Scientist: One leucine at the end of a target helix has several binder residues gathered around it. What are we looking at?

Colleague: A pectinesterase inhibitor domain-containing protein from Maleae, possibly just one domain of it, facing a nanobody. Every structure and binding verdict here is computed, and none is measured.

Scientist: The target sequence is MDEDPDLFSACQGTLDVGLTSAQSIVNYLSSIPREADPRAVVALNDCVEAFGTAAGRIRSSLKQMLLLSSPSSPSFRLEINNVLTWITGAIDDGDTCTEGFKEVVEGPLKTDISNRAEDYKKVTENALALVRTVAEKQAP

The starting nanobody is QVQLQESGGGLVQPGGSLRLSCAASGTFASLDSAGWYRQAPGKERELVASIFSSGTILYAESVEGRFTISRDNVKNTLYLQMNSLKPEDTAMYYCRDNRLRSWGQGTQVTVSS

A model of the two together, with the target as the first chain:
Amino acid sequence: MDEDPDLFSACQGTLDVGLTSAQSIVNYLSSIPREADPRAVVALNDCVEAFGTAAGRIRSSLKQMLLLSSPSSPSFRLEINNVLTWITGAIDDGDTCTEGFKEVVEGPLKTDISNRAEDYKKVTENALALVRTVAEKQAP
Amino acid sequence: QVQLQESGGGLVQPGGSLRLSCAASGTFASLDSAGWYRQAPGKERELVASIFSSGTILYAESVEGRFTISRDNVKNTLYLQMNSLKPEDTAMYYCRDNRLRSWGQGTQVTVSS
Repeated sequence: MDEDPDLFSACQGTLDVGLTSAQSIVNYLSSIPREADPRAVVALNDCVEAFGTAAGRIRSSLKQMLLLSSPSSPSFRLEINNVLTWITGAIDDGDTCTEGFKEVVEGPLKTDISNRAEDYKKVTENALALVRTVAEKQAP
Repeated sequence: QVQLQESGGGLVQPGGSLRLSCAASGTFASLDSAGWYRQAPGKERELVASIFSSGTILYAESVEGRFTISRDNVKNTLYLQMNSLKPEDTAMYYCRDNRLRSWGQGTQVTVSS
């Protein structure tokens, strides 16, 4: 029942890619000089914070997935629901960054951030879907 | 399946160091995504440190800055360098392939003055 290692491996692998993506975005955004556009400075700083928080949520999700209780344990539902909540929050964090850039003038920076955030969102939504599958396989 | 053998435990004084090793053998043996766990008497098993295929490393908050996980993919060996050991680190330590649910016998670490 809880011996579907391909599903758990996929959850862990996809979350790991999402974490790497979020951290890469933080590193990229932190490397950008802040003296260009005052509106972009605020958006950049907010995005660094958002993706930093997202990375934290994904780390918590990975730690929980590594030590899920037995499906028959009362703790399993709480644990899986926490992971679902954390991944959803991590997706929302990325959307917050993209929303904050709506008022920034179009250009290579905004395009690059949008592309990176889109790639992050695709992977993180895949992780959410996989964890939902874990939750559903343990329901009647 | 993968067989895991932990070693390197022992009795140390607070502030001391130990290096744990975990050797993997068997069909498709690999430790490219693996971790260390521990269980103190009467407590649930907890994550100590994990390393993933990408090179991502996670640590339990209680060991961060003191413990270092590493691996040698040529030898199929996972390591845990444990520095600044405290009595609360006393536990049976296990390594595990993250993708499989098998556990080894463990290696005892005892930190006592």

Where do they meet?

Colleague: Numbering each chain sequentially, rather than by an antibody scheme, that leucine is the target's Leu66. The nanobody's CDR2 lies against it and the target's Asp16, Arg59, Leu62 and Lys63. CDR3 reaches the target's Ser9, Gln12 and Leu66, while the framework covers its Lys63, Leu66 and Leu67. Swaps are always in the binder, and each variant is compared with the working design, the best so far.

Scientist: Phe52 in CDR2 rests against target Asp16, Leu62 and Leu66, and Arg101 in CDR3 only grazes the target. Suppose Phe52Leu + Arg101Lys were present. Would the binder be predicted to become poorer?

Colleague: No, better, and this becomes the working design. Leu52 keeps the same partners, and Lys101 forms a salt bridge with target Glu3, although a few contacts elsewhere lapse. Either the new charge pair or leucine's fit against the target's leucines could be responsible.

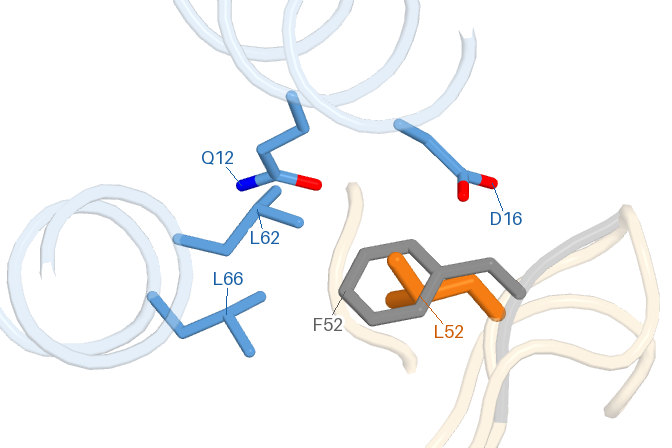
Phe52Leu beside target Gln12, Asp16, Leu62 and Leu66, with the old side chain gray, the new one orange and target residues blue. Dashes in these pictures mark polar contacts in a single prediction; some don't hold up in repeat predictions, and the text doesn't count them.

Scientist: In CDR2, Thr56 hydrogen-bonds to target Asp16, and Leu58 lies against target Arg59, Leu62 and Lys63. Is predicted binding gained or reduced with Thr56Tyr + Leu58Ile?

Colleague: Sharply reduced, with no reliable placement on the target. Tyrosine may be too long to reproduce threonine's hydrogen bond, and isoleucine branches closer to the backbone than leucine, which could disturb the packing.

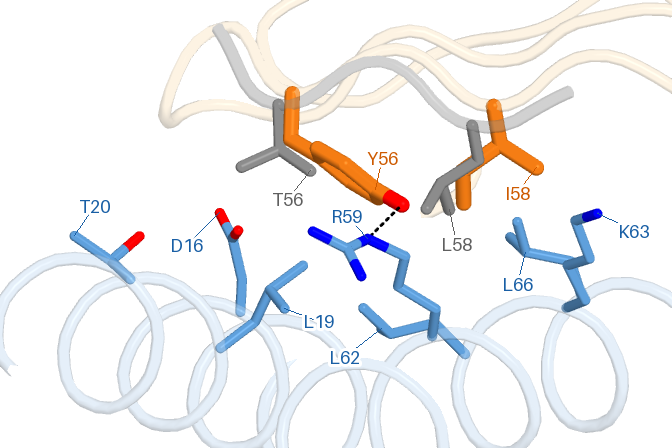
Thr56Tyr + Leu58Ile near target Asp16, Arg59, Leu62 and Lys63.

Scientist: Leu52 and Leu58 both touch target Leu62, from within CDR2. Predict the direction in which Leu52Thr + Leu58Tyr shifts affinity.

Colleague: Downward; predicted affinity drops steeply, and the complex has no trustworthy arrangement. One leucine shrinks and the other grows, both gaining a hydroxyl, which probably spoils a snug, greasy patch.

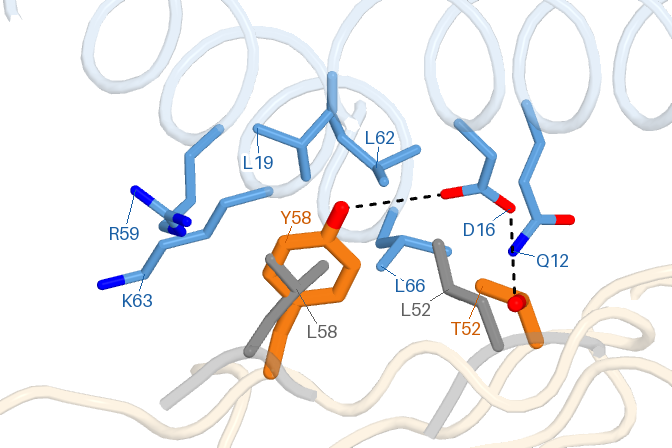
Leu52Thr + Leu58Tyr near target Asp16, Arg59, Leu62 and Leu66.

Scientist: Ser50 in CDR2 just brushes target Leu66, and Lys101 has its salt bridge to target Glu3. Would Ser50Asn + Lys101Ala help or hurt the modelled interaction?

Colleague: Help, in the prediction, so both swaps enter the working design. Asn50 settles against Leu66. In the binder's framework, Tyr37 gains a hydrogen bond to that leucine's backbone, and Leu47 trades target Lys63 for Leu66. Ala101 makes no lasting contact, so the salt bridge seems dispensable. Closer enclosure of Leu66 may explain the gain.

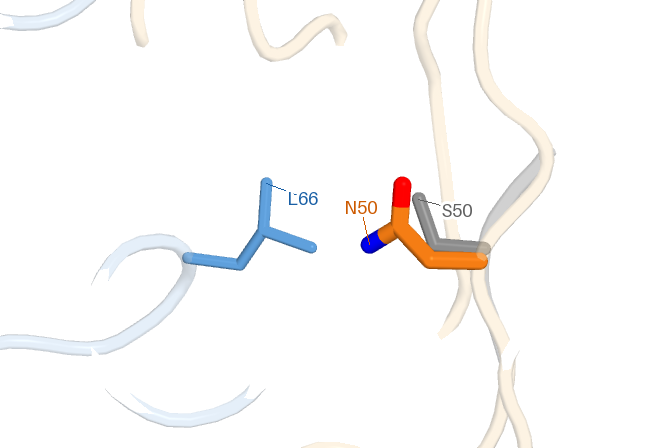
Ser50Asn beside target Leu66.

Scientist: Leu52 and Leu58 cover target Leu62, while Thr56 bonds to target Asp16. Does Leu52Gly + Thr56Phe + Leu58Ile favour predicted binding or disfavour it?

Colleague: The prediction strongly disfavours it and finds no dependable binding position. Glycine removes a packing side chain, and phenylalanine cannot donate a hydrogen bond to aspartate, so CDR2 probably loses both kinds of grip.

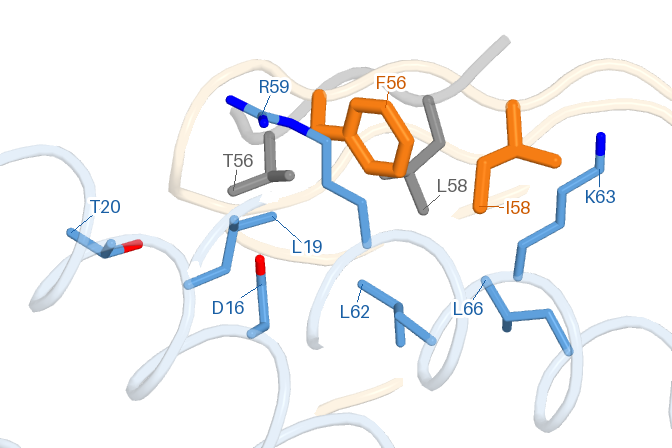
Thr56Phe + Leu58Ile near target Asp16, Arg59, Leu62 and Lys63.

Scientist: Also in CDR2, Ser54 bonds to target Asp16, while Leu58 touches target Lys63 and Tyr59 meets it through a backbone hydrogen bond. Suppose Ser54Thr + Leu58Ala + Tyr59Phe were present. Would the modelled binder be poorer?

Colleague: Yes, far poorer in the model, with its placement uncertain. Threonine keeps a hydroxyl, and a backbone bond need not depend on the side chain. That makes the packing lost with alanine my suspect, though it isn't tested alone.

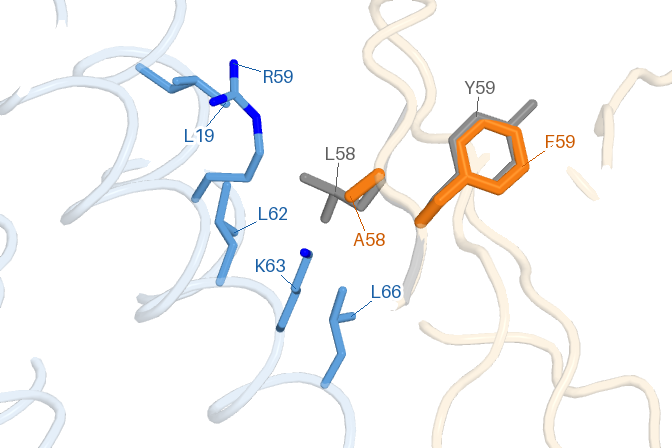
Leu58Ala + Tyr59Phe, overlaid on the earlier pose, near target Arg59, Leu62 and Lys63.

Scientist: Asn50 sits against target Leu66, and Ser54 bonds to target Asp16. Is computed binding gained or reduced with Asn50Phe + Ser54Asn?

Colleague: Greatly reduced, and no convincing complex emerges. A ring may crowd the space beside Leu66, or asparagine may overshoot the spot where serine's hydroxyl meets Asp16.

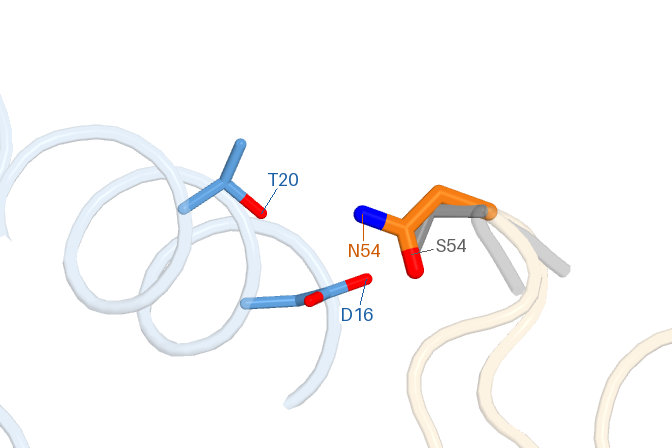
Ser54Asn, overlaid on the earlier pose, near target Asp16 and Thr20.

Scientist: Asn50 again borders target Leu66, and Leu58 spans target Arg59, Leu62 and Lys63. Predict which way Asn50Leu + Leu58Ile shifts affinity.

Colleague: Downward, by a wide predicted margin. The binder shifts, leaving Ile58 against target Glu99 and Leu50 without a steady partner. Its Tyr37 and Leu47 both let go of Leu66. Side-chain shape seems to matter here beyond simple greasiness.

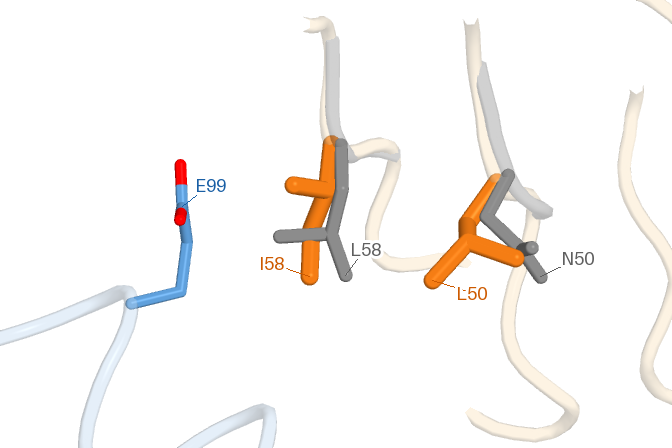
Asn50Leu + Leu58Ile, with the old binder overlaid on the new pose, near target Glu99.

Scientist: Arg99, Leu100 and Ala101 in CDR3 have no steady target contacts at this point. Would Arg99Tyr + Leu100Tyr + Ala101Arg help or hurt predicted binding?

Colleague: It is predicted to help, and the working design takes all three. Tyr99 lies against target Pro5, Asp6 and Ser9 and hydrogen-bonds to Asp6. Arg101 touches target Phe8, the binder's Asn98 regains a backbone hydrogen bond with target Gln12, and Tyr100 has no steady partner. Tyrosine's flat ring and hydroxyl plausibly suit this partly polar helix, though the swaps share the credit.

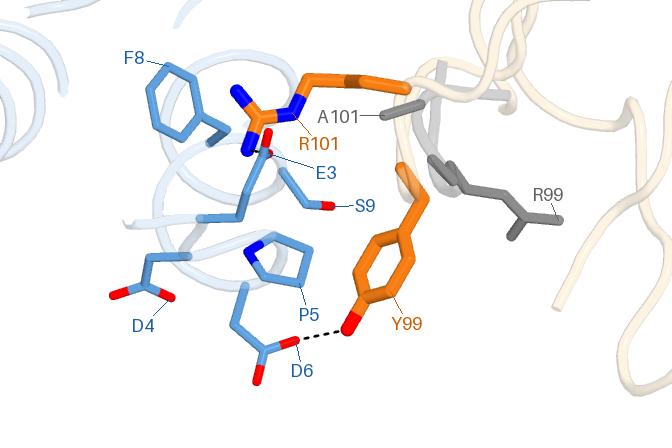
Arg99Tyr + Ala101Arg near target Pro5, Asp6, Phe8 and Ser9.

Scientist: Ser33 in CDR1 skims target Gln12. In CDR3, Arg96 bonds to the backbone of target Leu66, and Tyr99 holds target Pro5, Asp6 and Ser9. Does the model favour or disfavour Ser33His + Arg96Ile + Tyr99Ile?

Colleague: It heavily disfavours binding. His33 makes only glancing contact, and Ile96 makes none that lasts. Ile99 touches target Pro5, Phe8 and Ser9 but cannot bond to Asp6. Losing polar anchors on both helices is a likely cause.

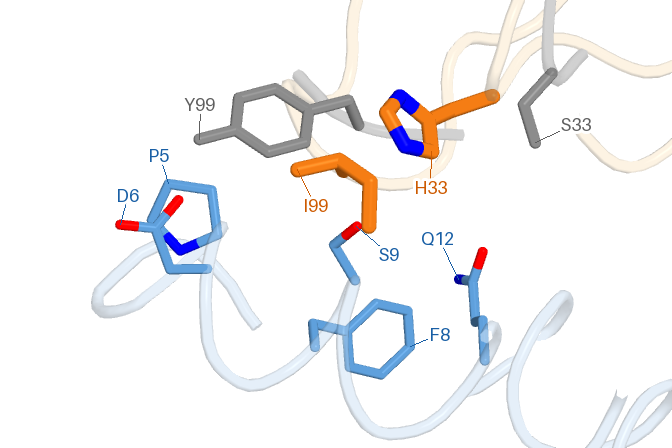
Ser33His + Tyr99Ile near target Pro5, Asp6, Phe8, Ser9 and Gln12.

Scientist: Thr56 bonds to target Asp16, Leu58 covers target Arg59, Leu62 and Lys63, and Tyr99 bonds to target Asp6. Suppose Thr56Asn + Leu58Ile + Tyr99Leu were present. Would the predicted binder be poorer?

Colleague: Yes, it is predicted to be much poorer. Yet Asn56 hydrogen-bonds to target Asp16 and Thr20 and touches Leu19, while Ile58 keeps leucine's partners. Leu99 scarcely reaches target Ser9, and the binder's framework Trp103 leaves target Leu67. Those losses may outweigh the added hydrogen bonds.

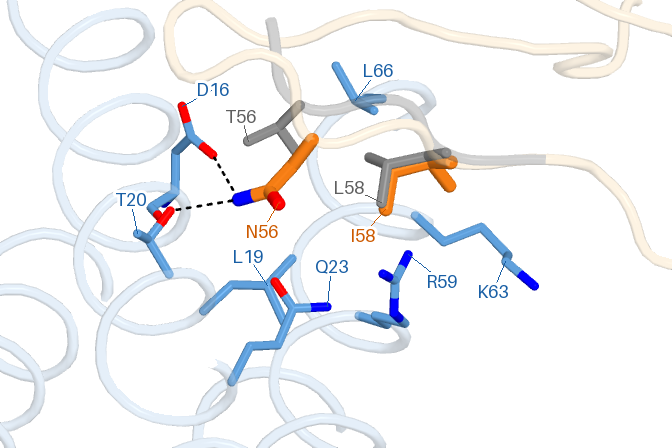
Thr56Asn + Leu58Ile near target Asp16, Leu19, Thr20, Arg59 and Lys63.

Scientist: Leu52 and CDR3's Asn98 both touch target Leu66, Asn98 also has its backbone bond with target Gln12, and Arg101 meets target Phe8. Is modelled binding gained or reduced with Leu52Met + Asn98Arg + Arg101Asn?

Colleague: Reduced. Arg98 forms a salt bridge with target Glu3 and touches Phe8 and Leu66, but the Gln12 bond goes. Met52 trades Leu66 for Gln12, Asn101 has no steady partner, and the binder's Tyr37 loses its bond to Leu66. The new charge pair apparently can't repay that looser hold.

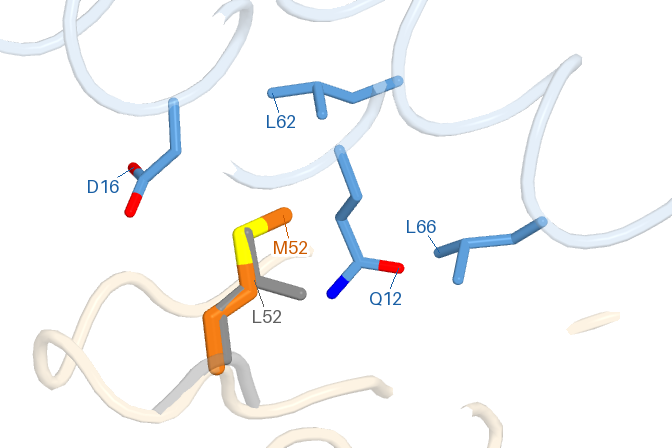
Leu52Met near target Gln12, Asp16, Leu62 and Leu66.

Scientist: Leu58 rests on target Arg59, Leu62 and Lys63, and Arg101 on target Phe8. Predict how Leu58Phe + Arg101His moves affinity.

Colleague: Downward; expected affinity falls a long way, with no credible docking. Position 101 has accepted lysine and alanine in earlier designs, so I suspect the ring fits badly at 58, without being able to clear histidine.

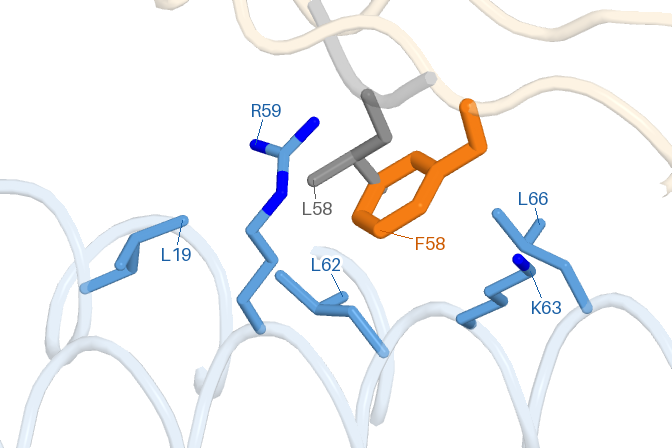
Leu58Phe near target Arg59, Leu62, Lys63 and Leu66.

Scientist: Phe28 and Ala29 in CDR1 have no steady target contacts, while Asn50 touches target Leu66. Would Phe28Ile + Ala29Ser + Asn50Ser help or hurt the computed interaction?

Colleague: Neither, really; predicted binding is about the same, and the working design stays. The CDR1 residues still lack partners, and Ser50 only brushes Leu66. Asparagine's closer contact therefore seems inessential here, a caution against crediting it alone for the earlier gain.

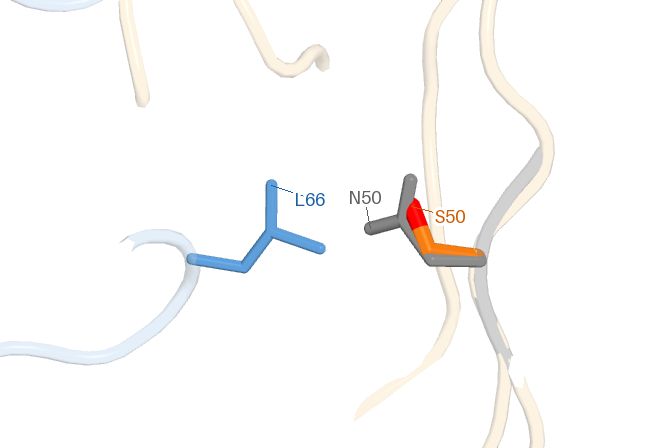
Asn50Ser beside target Leu66.

Scientist: Asn98 engages target Gln12 and Leu66, and Tyr99 engages target Pro5, Asp6 and Ser9. Does Asn98Ser + Tyr99Ile favour predicted binding or disfavour it?

Colleague: The prediction disfavours it markedly. Ser98 keeps the backbone bond with Gln12 but loses Leu66, and Ile99 keeps Pro5 and Ser9 but loses Asp6. New contacts elsewhere don't compensate. Each variant replacing Tyr99 with an aliphatic residue fares badly, which suggests its ring and hydroxyl matter.

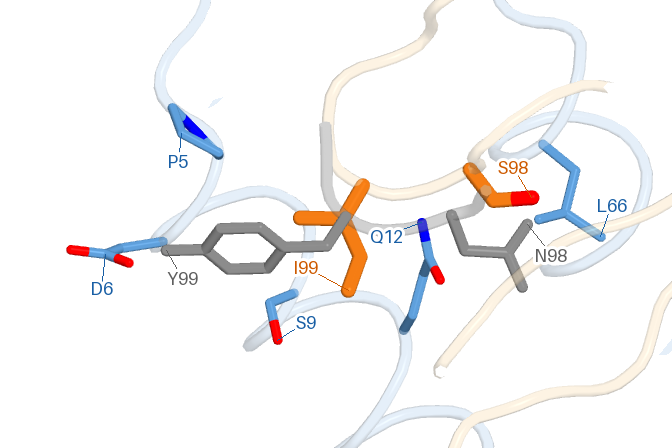
Asn98Ser + Tyr99Ile near target Pro5, Asp6, Ser9, Gln12 and Leu66.

Scientist: Ser33 is at the fringe of target Gln12, and Leu52 contacts target Asp16, Leu62 and Leu66. Suppose Ser33Tyr + Leu52Tyr were present. Would the computed binder be poorer?

Colleague: Yes, far poorer by prediction, with no settled position on the target. The starting design accommodates phenylalanine at 52, so a ring alone is unlikely to be the trouble. The added hydroxyl, or the bulk at 33, may be.

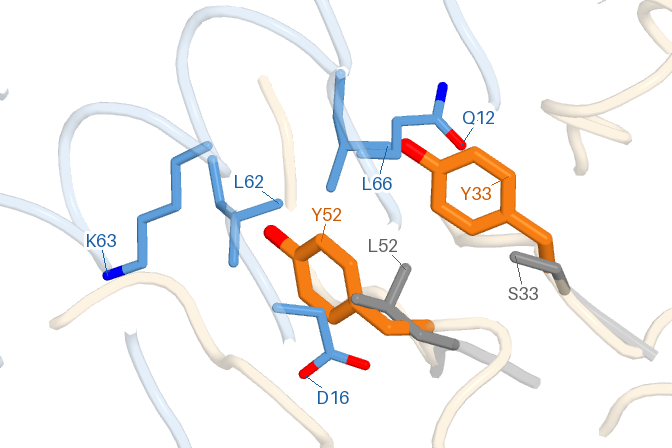
Ser33Tyr + Leu52Tyr, overlaid on the earlier pose, near target Gln12, Asp16, Leu62 and Leu66.

Scientist: Asn50 touches target Leu66, and Arg101 touches target Phe8. Is predicted binding gained or reduced with Asn50Met + Arg101Phe?

Colleague: Severely reduced, and the binder can't be placed reliably. Methionine joins leucine and phenylalanine in faring badly at 50, hinting at limited room, though Phe101 may contribute.

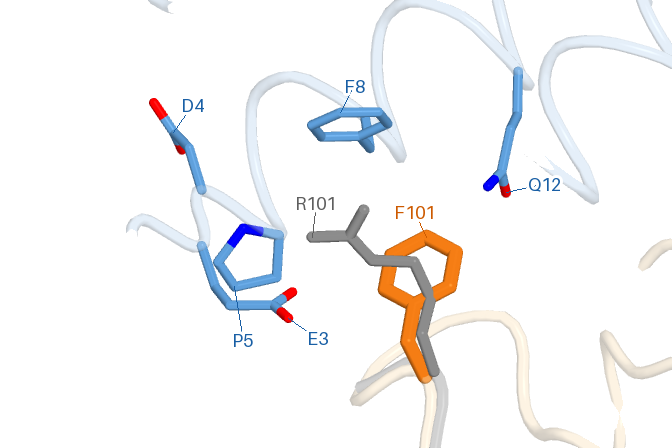
Arg101Phe, overlaid on the earlier pose, near target Glu3, Pro5 and Phe8.

Scientist: Which design comes out best overall?

Colleague: The one carrying Ser50Asn + Phe52Leu + Arg99Tyr + Leu100Tyr, with position 101 back at arginine. It is predicted to bind far better than the start, through a confidently modelled interface.

Its sequence is QVQLQESGGGLVQPGGSLRLSCAASGTFASLDSAGWYRQAPGKERELVANILSSGTILYAESVEGRFTISRDNVKNTLYLQMNSLKPEDTAMYYCRDNYYRSWGQGTQVTVSS

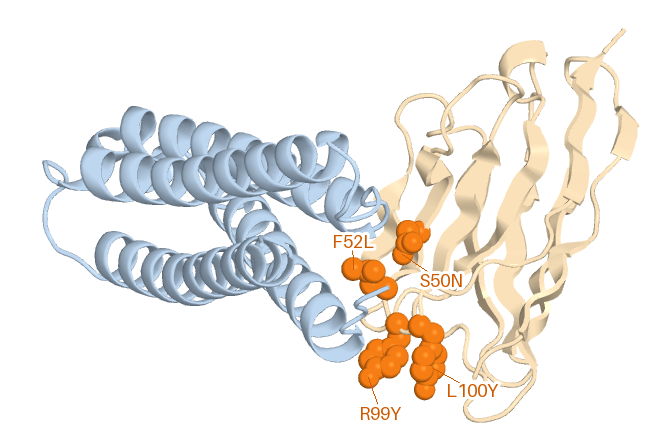
The whole final complex, with the target pale blue, the binder pale orange and side chains that differ from the start as orange spheres.

Scientist: So what does this target want from a binder?

Colleague: The predictions favour enclosing target Leu66. Binder Leu47, Leu52 and Asn98 surround it, along with a small polar residue at 50, either asparagine or serine. Binder Tyr37 and Arg96 bond to its backbone, and Tyr37 and Trp103 cover target Leu67.

They also favour leucine at binder position 58, against target Arg59, Leu62 and Lys63, and small hydroxyl side chains at 54 and 56 for target Asp16. At 99 they favour tyrosine, which can both lie along the target's first helix and bond to Asp6.

Avoid large hydrophobic residues at binder position 50, rings at 56, replacements for Leu58 and aliphatic residues at 99, and don't give up contact with target Leu66 for a salt bridge to Glu3. Since every variant combines swaps, these preferences are inferred from recurring patterns in the predictions.